# Nanobody design against PERMA_0324

The target is the UPF0145 protein PERMA_0324 from Persephonella marina.

Target sequence: MIITTTDFIEGKKIRDYKGVVSKEAVIGVNIIRDVFAKVRDIVGGRSAAYEKELTNARNQILEELKEEARNLGANAVIGINFSYEMYQSMLLVSVWGTAVVVE

Starting nanobody, numbered sequentially rather than by an antibody scheme: QVQLVESGGGLVQPGGSLRLSCAASGFTFNSDILIIMGWFRQAPGQGLEAVAAILWQAPLAYYADSVKGRFTISRDNSKNTLYLQMNSLRAEDTAVYYCAAVEIDLLDSGGVEDYWGQGTLVTVSS

Computed backbone of the complex, before any changes:
Amino acid sequence: MIITTTDFIEGKKIRDYKGVVSKEAVIGVNIIRDVFAKVRDIVGGRSAAYEKELTNARNQILEELKEEARNLGANAVIGINFSYEMYQSMLLVSVWGTAVVVE
Amino acid sequence: QVQLVESGGGLVQPGGSLRLSCAASGFTFNSDILIIMGWFRQAPGQGLEAVAAILWQAPLAYYADSVKGRFTISRDNSKNTLYLQMNSLRAEDTAVYYCAAVEIDLLDSGGVEDYWGQGTLVTVSS
């Protein structure tokens, strides 16, 4: 499934609009510490520990978003946007986009 | 091209205060790019230590245990500037302080980039 921040996918036409999809995740200060405090140990711009923790958080949000779009019968999500809010001393990360069928 | 320029270092007596600044430029503030900015320090004969970090998108901060209650990290997004207010300074705070930034692309599993300033020297001594 294609996901993009743009309102279109080059070379494809939007056949159908299936609706808005959204997902949320909470990020604690531990993730901020782990990413920042380990930056000096990164070979090639990351460490294996950072990649696993960060990958799990991103995959949770993005895979859940894609699954919601898939359940609506979409094959792409366009207009992806993120927002960040403080929630009980944690970071709430929201992602949303428009589920579409492209051909 | 991200550039980070530190200032505000110098000589201070124990118990004194300093405020470090880090002027940032060249960031692309897309919603899918999570930005963590903060400070490392390196004392003579020691490795780099993360001191404090803050999200650019929200006032969520981390502090090393060695500086909690004495240092405050903050940002002024209108000036693209990061600050470190250092109070109750001790001799063991003597170090070169580096501003650093990490960009995390939430849509790209390999999209982590780091950027560093040149460093500013803080000396805590009588």
């Amino acid at each position: 499934m294609i996901i993009t921040t743009t309102d279109f996918i080059e070379g494809k036409k939007i056949r159908d609009y299936k609706g808005v999809v959204s997902k949320e995740a909470v990020i604690g200060v531990n993730i901020i510490r782990d990413v920042f405090a380990k930056v000096r140990d990164i070979v090639g711009g990351r460490s294996a520990a950072y990649e696993k923790e960060l990958t799990n958080a991103r995959n949770q949000i993005l895979e859940e978003l894609k699954e919601e779009a898939r359940n609506l019968g979409a094959n792409a999500v366009i207009g992806i946007n993120f927002s960040y809010e403080m929630y009980q001393s944690m970071l709430l990360v929201s992602v949303w986009g428009t589920a579409v069928v492209v051909e | 091209q991200v550039q980070l320029v530190e200032s505000g270092g110098g000589l201070v007596q124990p118990g004194g205060s300093l405020r470090l600044s880090c002027a940032a430029s060249g960031f692309t503030f897309n919603s899918d790019i999570l930005i963590i900015m903060g400070w490392f320090r390196q004392a003579p004969g020691q490795g780099l230590e993360a001191v404090a970090a803050i999200l650019w998108q929200a006032p969520l901060a981390y502090y090393a245990d060695s500086v909690k209650g004495r240092f405050t990290i903050s940002r002024d997004n209108s000036k693209n500037t990061l600050y470190l207010q250092m109070n109750s300074l001790r001799a063991e705070d003597t170090a070169v302080y580096y501003c650093a930034a990490v960009e995390i692309d939430l849509l790209d599993s390999g999209g982590v980039e780091d950027y560093w300033g040149q460093g500013t020297l803080v000396t805590v001594s009588s």

All structures and outcomes here are computed predictions, and none is measured in an assay.

## 1. G110Q

Problem: What does G110Q, in the nanobody's CDR3 loop, do to the starting design?

Solution: The variant ranks about the same and is not kept. Gly110 makes a backbone hydrogen bond to target Arg46, whereas Gln110 finds no lasting partner. That bond appears dispensable here.

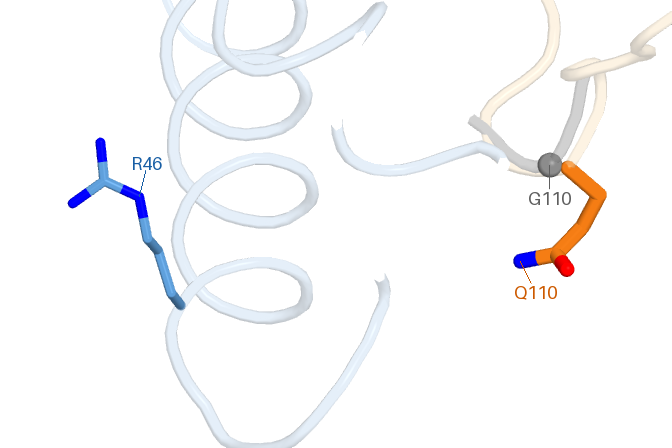
G110Q beside target Arg46, with the old side chain gray, the new one orange and target residues blue. The close-ups each come from a single predicted structure, whose polar contacts are dashed; the text counts only contacts that most of the models share.

## 2. S31Y and S109T

Problem: How does the starting design fare with S31Y in CDR1 and S109T in CDR3?

Solution: Predicted affinity is lower, so both swaps are dropped. Ser31 rests against target Phe82 and hydrogen-bonds to its backbone and to Asn81. The bulkier Tyr31 keeps only a backbone bond to target Tyr84. Thr109 moves its backbone bond from target Arg46 to Arg58 and touches Asn59. Losing Ser31's bonds is a plausible cost, though the swaps are not separated.

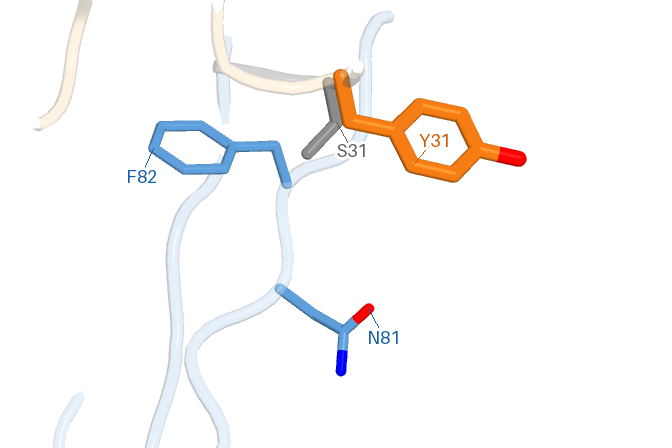
S31Y with target Asn81 and Phe82.

## 3. D32E and D108P

Problem: What follows from pairing D32E in CDR1 with D108P in CDR3?

Solution: This variant is predicted to bind far more tightly and becomes the best design so far. Glu32, a carbon longer than aspartate, keeps target Phe82 and also reaches Thr5. Pro108 trades Asp108's backbone bond to target Arg58 for contact with Ile3 and Leu62, while the backbones of binder Leu107 and Gly110 take up Arg58. Proline's ring may suit this nonpolar patch and stiffen the loop, but the credit belongs to the pair, and both carry forward.

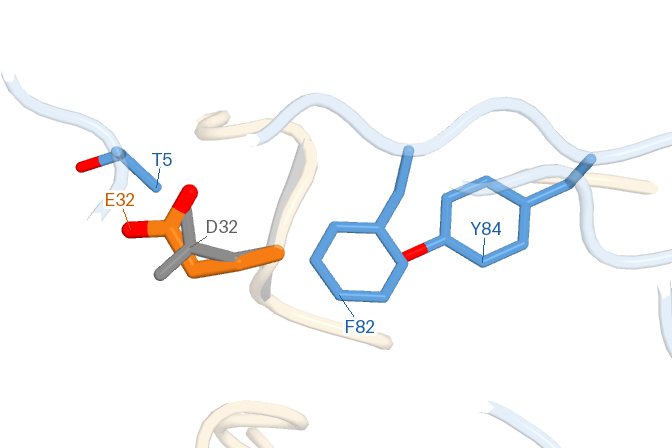
D32E with target Thr5, Phe82 and Tyr84.

## 4. D114N

Problem: What happens when D114N removes a negative charge from CDR3?

Solution: Predicted affinity is essentially unchanged, and Asp114 stays. The aspartate lies against target Val39 and Ile42, while the similarly sized asparagine keeps only Ile42. Both partners are nonpolar, which may be why the charge matters little.

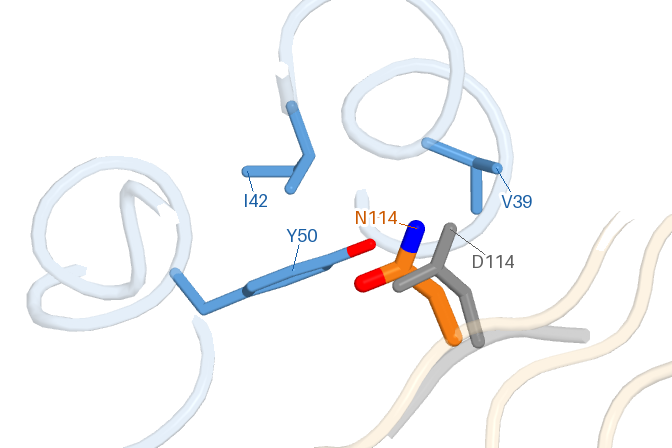
D114N with target Val39, Ile42 and Tyr50.

## 5. G110D

Problem: How does the best design so far respond to G110D in CDR3?

Solution: The calculation strongly disfavors the swap, and it is discarded. Gly110's backbone bonds to target Arg46 and Arg58, but Asp110 holds neither, despite its complementary charge. Binder Leu106 also leaves target Ile61, and binder Val112 leaves target Leu54. In this particular design, aspartate may unsettle the loop's shape.

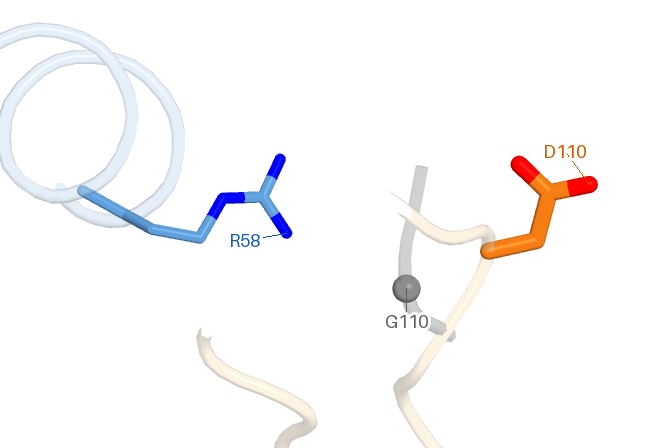
G110D with target Arg58.

## 6. L55M and Q57V

Problem: What is the effect of L55M and Q57V together in CDR2?

Solution: The variant is expected to be a much weaker binder and is set aside. Met55 touches target Ile32 and Leu91, as leucine does, and Val57 replaces glutamine against target Tyr84. Farther away, binder Leu106 loses target Ile61. These modest changes do not explain so large a drop or show which swap causes it.

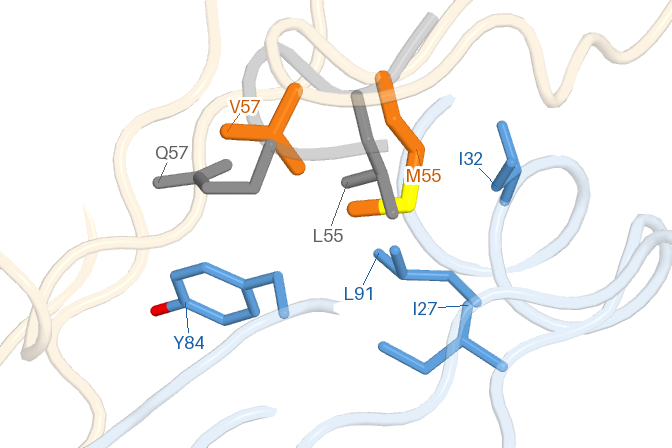
L55M and Q57V with target Ile27, Ile32, Tyr84 and Leu91.

## 7. V112M

Problem: What does V112M do by lengthening a nonpolar CDR3 side chain?

Solution: It ranks worse, so Val112 remains. Methionine keeps valine's contacts with target Tyr50 and Leu54 and adds Val35. However, binder Ile104 loses target Leu54, and binder Ala50 and Tyr62 lose target Ala37 and Ile32, respectively. The longer chain may gain its reach at the expense of the wider fit.

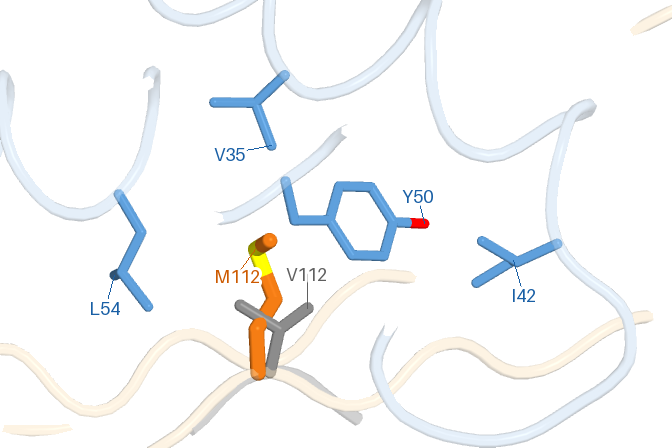
V112M with target Val35, Ile42, Tyr50 and Leu54.

## 8. P59M and G111W

Problem: How do P59M in CDR2 and G111W in CDR3 affect the design?

Solution: Predicted affinity is far lower, and neither swap is kept. Pro59 sits against target Met86, which Met59 only grazes. Gly111 brushes target Arg58, and the much larger Trp111 merely brushes Arg46. Binder Ile104 and Leu106 also lose target Val35 and Ile61, respectively. Replacing proline and glycine may reshape the loops, but each swap's share is unknown.

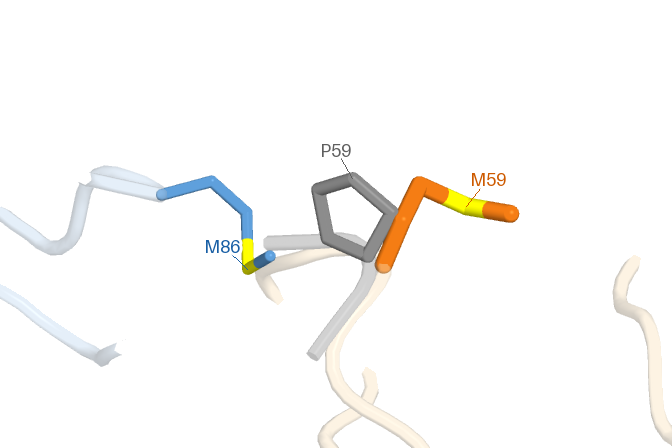
P59M with target Met86.

## 9. E32I

Problem: What happens when E32I makes this CDR1 position nonpolar?

Solution: The variant is predicted to bind far more weakly, so Glu32 stays. Isoleucine retains glutamate's contact with target Thr5 but loses Phe82, and neighboring binder Ser31 loses its hydrogen bond to the Phe82 backbone. A side chain that branches close to the backbone may fit poorly beside this target strand.

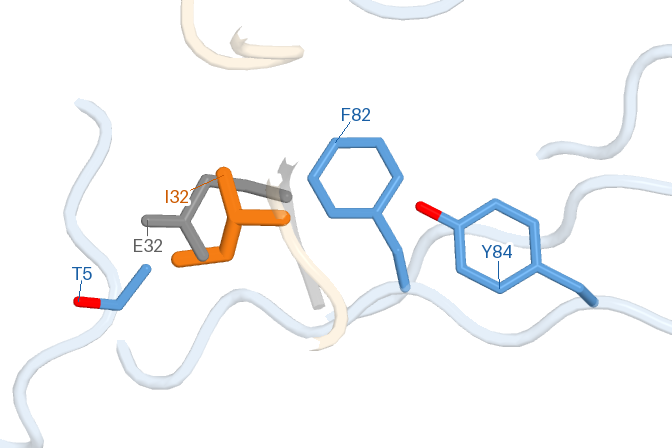
E32I with target Thr5, Phe82 and Tyr84.

## 10. L55V

Problem: What comes of shortening a CDR2 side chain with L55V?

Solution: The calculation favors this variant, which becomes the best design so far, adding L55V to D32E and D108P. Valine keeps leucine's partners, target Ile32 and Leu91. Binder Leu34 now reaches target Leu91, and binder Ala58 meets target Tyr84 and Glu85. Some contacts go, including those of binder Leu60 and Tyr62 with target Ile32. The smaller side chain may let the loops settle closer to the target's strands.

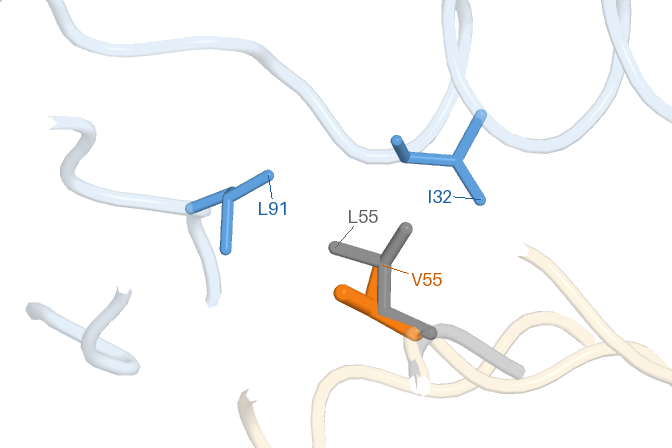
L55V with target Ile32 and Leu91.

## 11. G110D and D114N

Problem: With Val55 in the binder, what do G110D and D114N do in CDR3?

Solution: The ranking hardly moves, and the pair is not adopted. Position 110 switches its backbone bond from target Arg58 to Arg46, while Asn114 keeps target Val39 and adds Ile42. Binder Pro108 loses target Ile3, and binder Ala50 loses target Ala37. The gains and losses may roughly cancel.

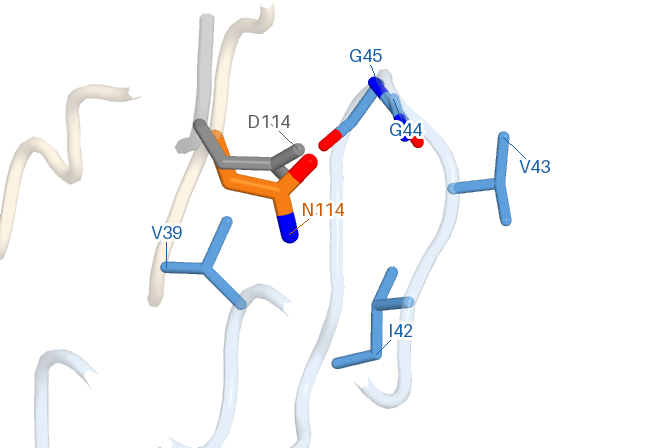
D114N with target Val39, Ile42, Val43, Gly44 and Gly45.

## 12. G110D alongside Val55

Problem: How does G110D alone fare in the design carrying Val55?

Solution: It ranks about level with the best design so far, and Gly110 stays. Asp110 replaces glycine's backbone bond to target Arg58 with a salt bridge to the same residue, apparently an even trade. The same swap is strongly disfavored in variant 5, so its effect depends on the rest of the binder.

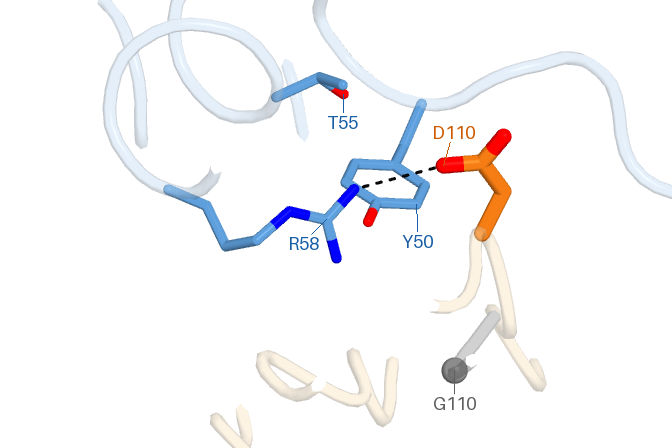
G110D with target Tyr50, Thr55 and Arg58, the old binder laid onto the new pose.

## 13. E32Q and G110D

Problem: What results from combining E32Q in CDR1 with G110D in CDR3?

Solution: Predicted affinity is about the same, and neither swap carries forward. Gln32 lies against target Phe82 as glutamate does, Asp110 again forms a salt bridge with target Arg58, and binder Pro108 loses target Leu62. Since G110D alone is neutral in this design, position 32 seems to depend more on shape than on charge.

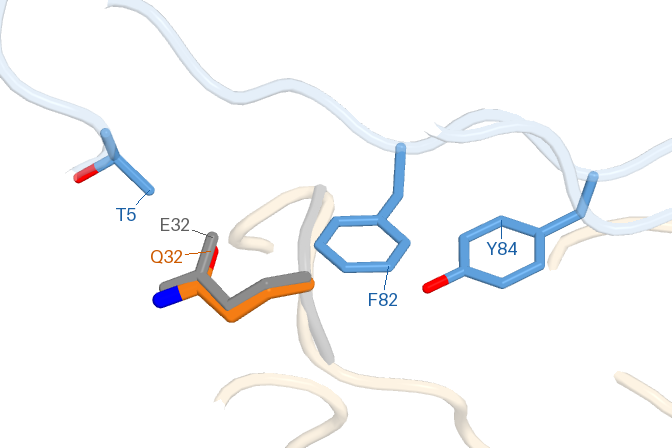
E32Q with target Thr5, Phe82 and Tyr84.

## 14. S31V

Problem: What does exchanging serine for valine, S31V, do in CDR1?

Solution: The variant is expected to be a weaker binder, so Ser31 remains. Valine touches target Asn81 and keeps the backbone bond to Tyr84, but lacks serine's hydrogen bonds to Asn81 and the Phe82 backbone. With no other swap present, this suggests that the small hydroxyl side chain matters.

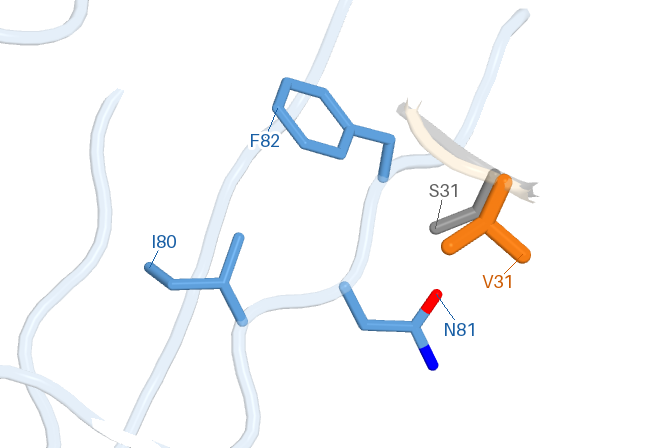
S31V with target Ile80, Asn81 and Phe82.

## 15. G38D

Problem: What happens when G38D adds a charge at the end of CDR1?

Solution: The swap is disfavored by the calculation and dropped. Gly38 only skims target Phe36. Asp38 forms a salt bridge with target Arg46, but the nanobody shifts, and its Ile36 leaves target Ile32, Val35 and Phe36. The new charge pair apparently cannot repay the lost nonpolar packing.

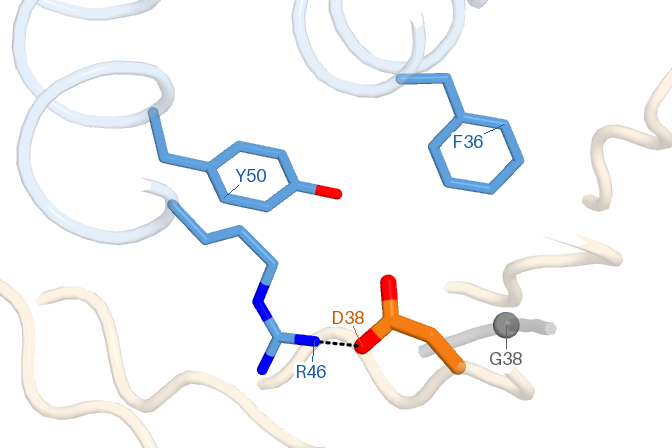
G38D with target Phe36, Arg46 and Tyr50.

## 16. P59G

Problem: How does a more flexible CDR2 backbone, from P59G, affect the design?

Solution: The variant ranks much the same, and Pro59 stays. In this design proline makes only glancing contact with target Met86, as does glycine. Binder Leu48 loses its backbone bond to target Arg40 without evident cost. Proline's rigidity seems unnecessary here.

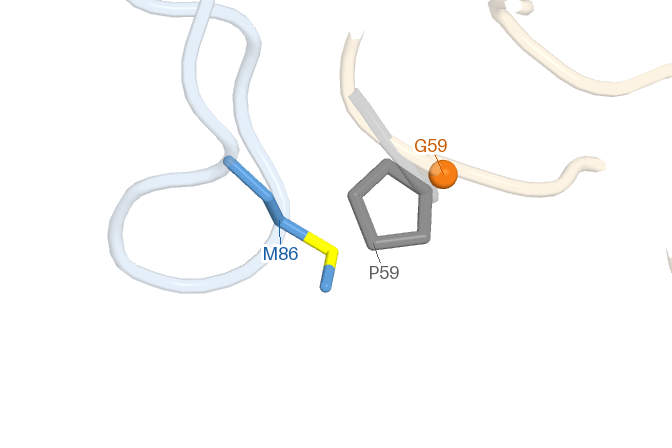
P59G with target Met86.

## 17. I36Y and D105Q

Problem: What do I36Y in CDR1 and D105Q in CDR3 do together?

Solution: The variant ranks far worse and is discarded. Before the swaps, binder Ile36 nestles against target Ile32, Val35 and Phe36, and Asp105's backbone bonds to target Arg58. Afterward the nanobody cannot be placed reliably, so its new contacts are unknown. Tyrosine may be too large for this helical patch, but either swap could contribute.

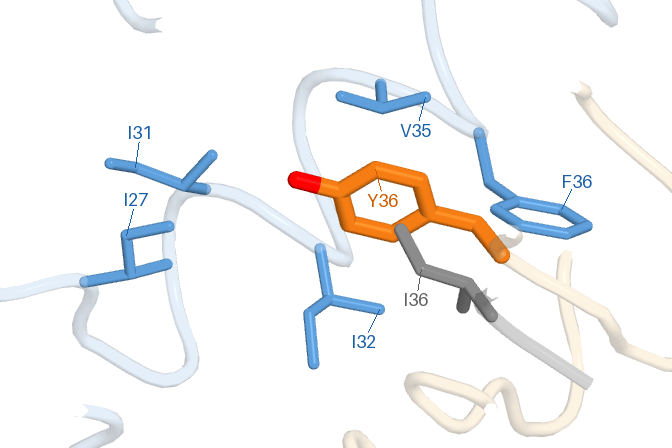
I36Y with target Ile27, Ile31, Ile32, Val35 and Phe36.

## 18. L34V

Problem: What comes of shortening a CDR1 side chain with L34V?

Solution: Predicted affinity is much lower, so Leu34 stays. Leucine spans target Tyr84 and Leu91, whereas the valine variant yields no trustworthy arrangement of the complex. Valine may lack the reach or distort the loop, though there are no reliable contacts to confirm either idea.

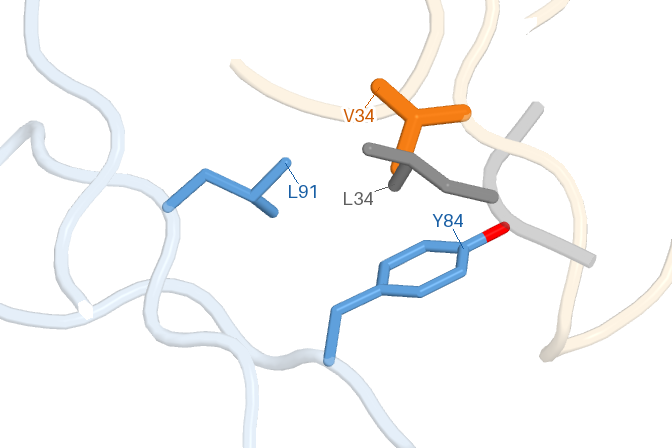
L34V with target Tyr84 and Leu91.

## 19. S31I and A100W

Problem: How does the design respond to S31I in CDR1 with A100W in CDR3?

Solution: It is predicted to bind much more weakly, and both swaps are dropped. Ile31 still touches target Phe82 but loses serine's hydrogen bonds to its backbone and to Asn81. Trp100 keeps alanine's contact with target Phe36 and adds Val35, while binder Ile36 loses those residues and target Ile32. Tryptophan may crowd Ile36 out, although its effect is not isolated.

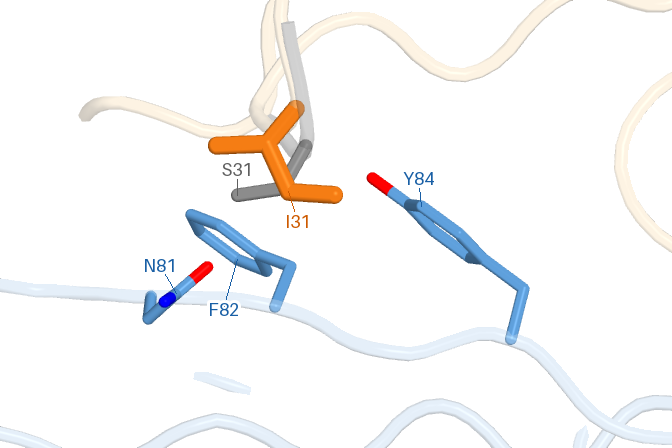
S31I with target Asn81, Phe82 and Tyr84.

## The resulting design

The best design overall is variant 10, carrying D32E, L55V and D108P. It ranks far better than the start, and its interface is predicted with confidence.

Final sequence: QVQLVESGGGLVQPGGSLRLSCAASGFTFNSEILIIMGWFRQAPGQGLEAVAAIVWQAPLAYYADSVKGRFTISRDNSKNTLYLQMNSLRAEDTAVYYCAAVEIDLLPSGGVEDYWGQGTLVTVSS

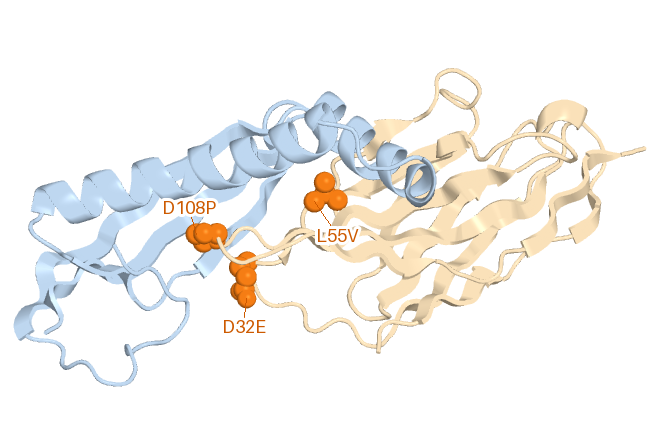
The final complex, with the target pale blue, the binder pale orange and the side chains that differ from the start as orange spheres.

## What this target wants from a binder

Along the target strand holding Asn81, Phe82 and Tyr84, the predictions favor a small hydrogen-bonding serine at binder position 31, glutamate or glutamine at 32, and leucine at 34. Against target Ile32 and Leu91, they prefer valine to leucine at binder position 55.

On the nonpolar helix around target Phe36, the favored design uses binder Ile36 with small residues nearby, Gly38 and Ala100. In CDR3, it sets Pro108, favored jointly with Glu32, against target Ile3 and Leu62, holds target Arg58 through backbone bonds, and places the compact Val112 on target Leu54.

Binder positions 59 and 114 tolerate glycine and asparagine, respectively, while aspartate at 110 depends on context. The predictions argue against nonpolar, branched replacements at 31 and 32, a shorter side chain at 34, a longer one at 112, and swaps that pull Ile36 off the target helix. They favor preserving this close fit over adding salt bridges, which improve none of the variants that form them.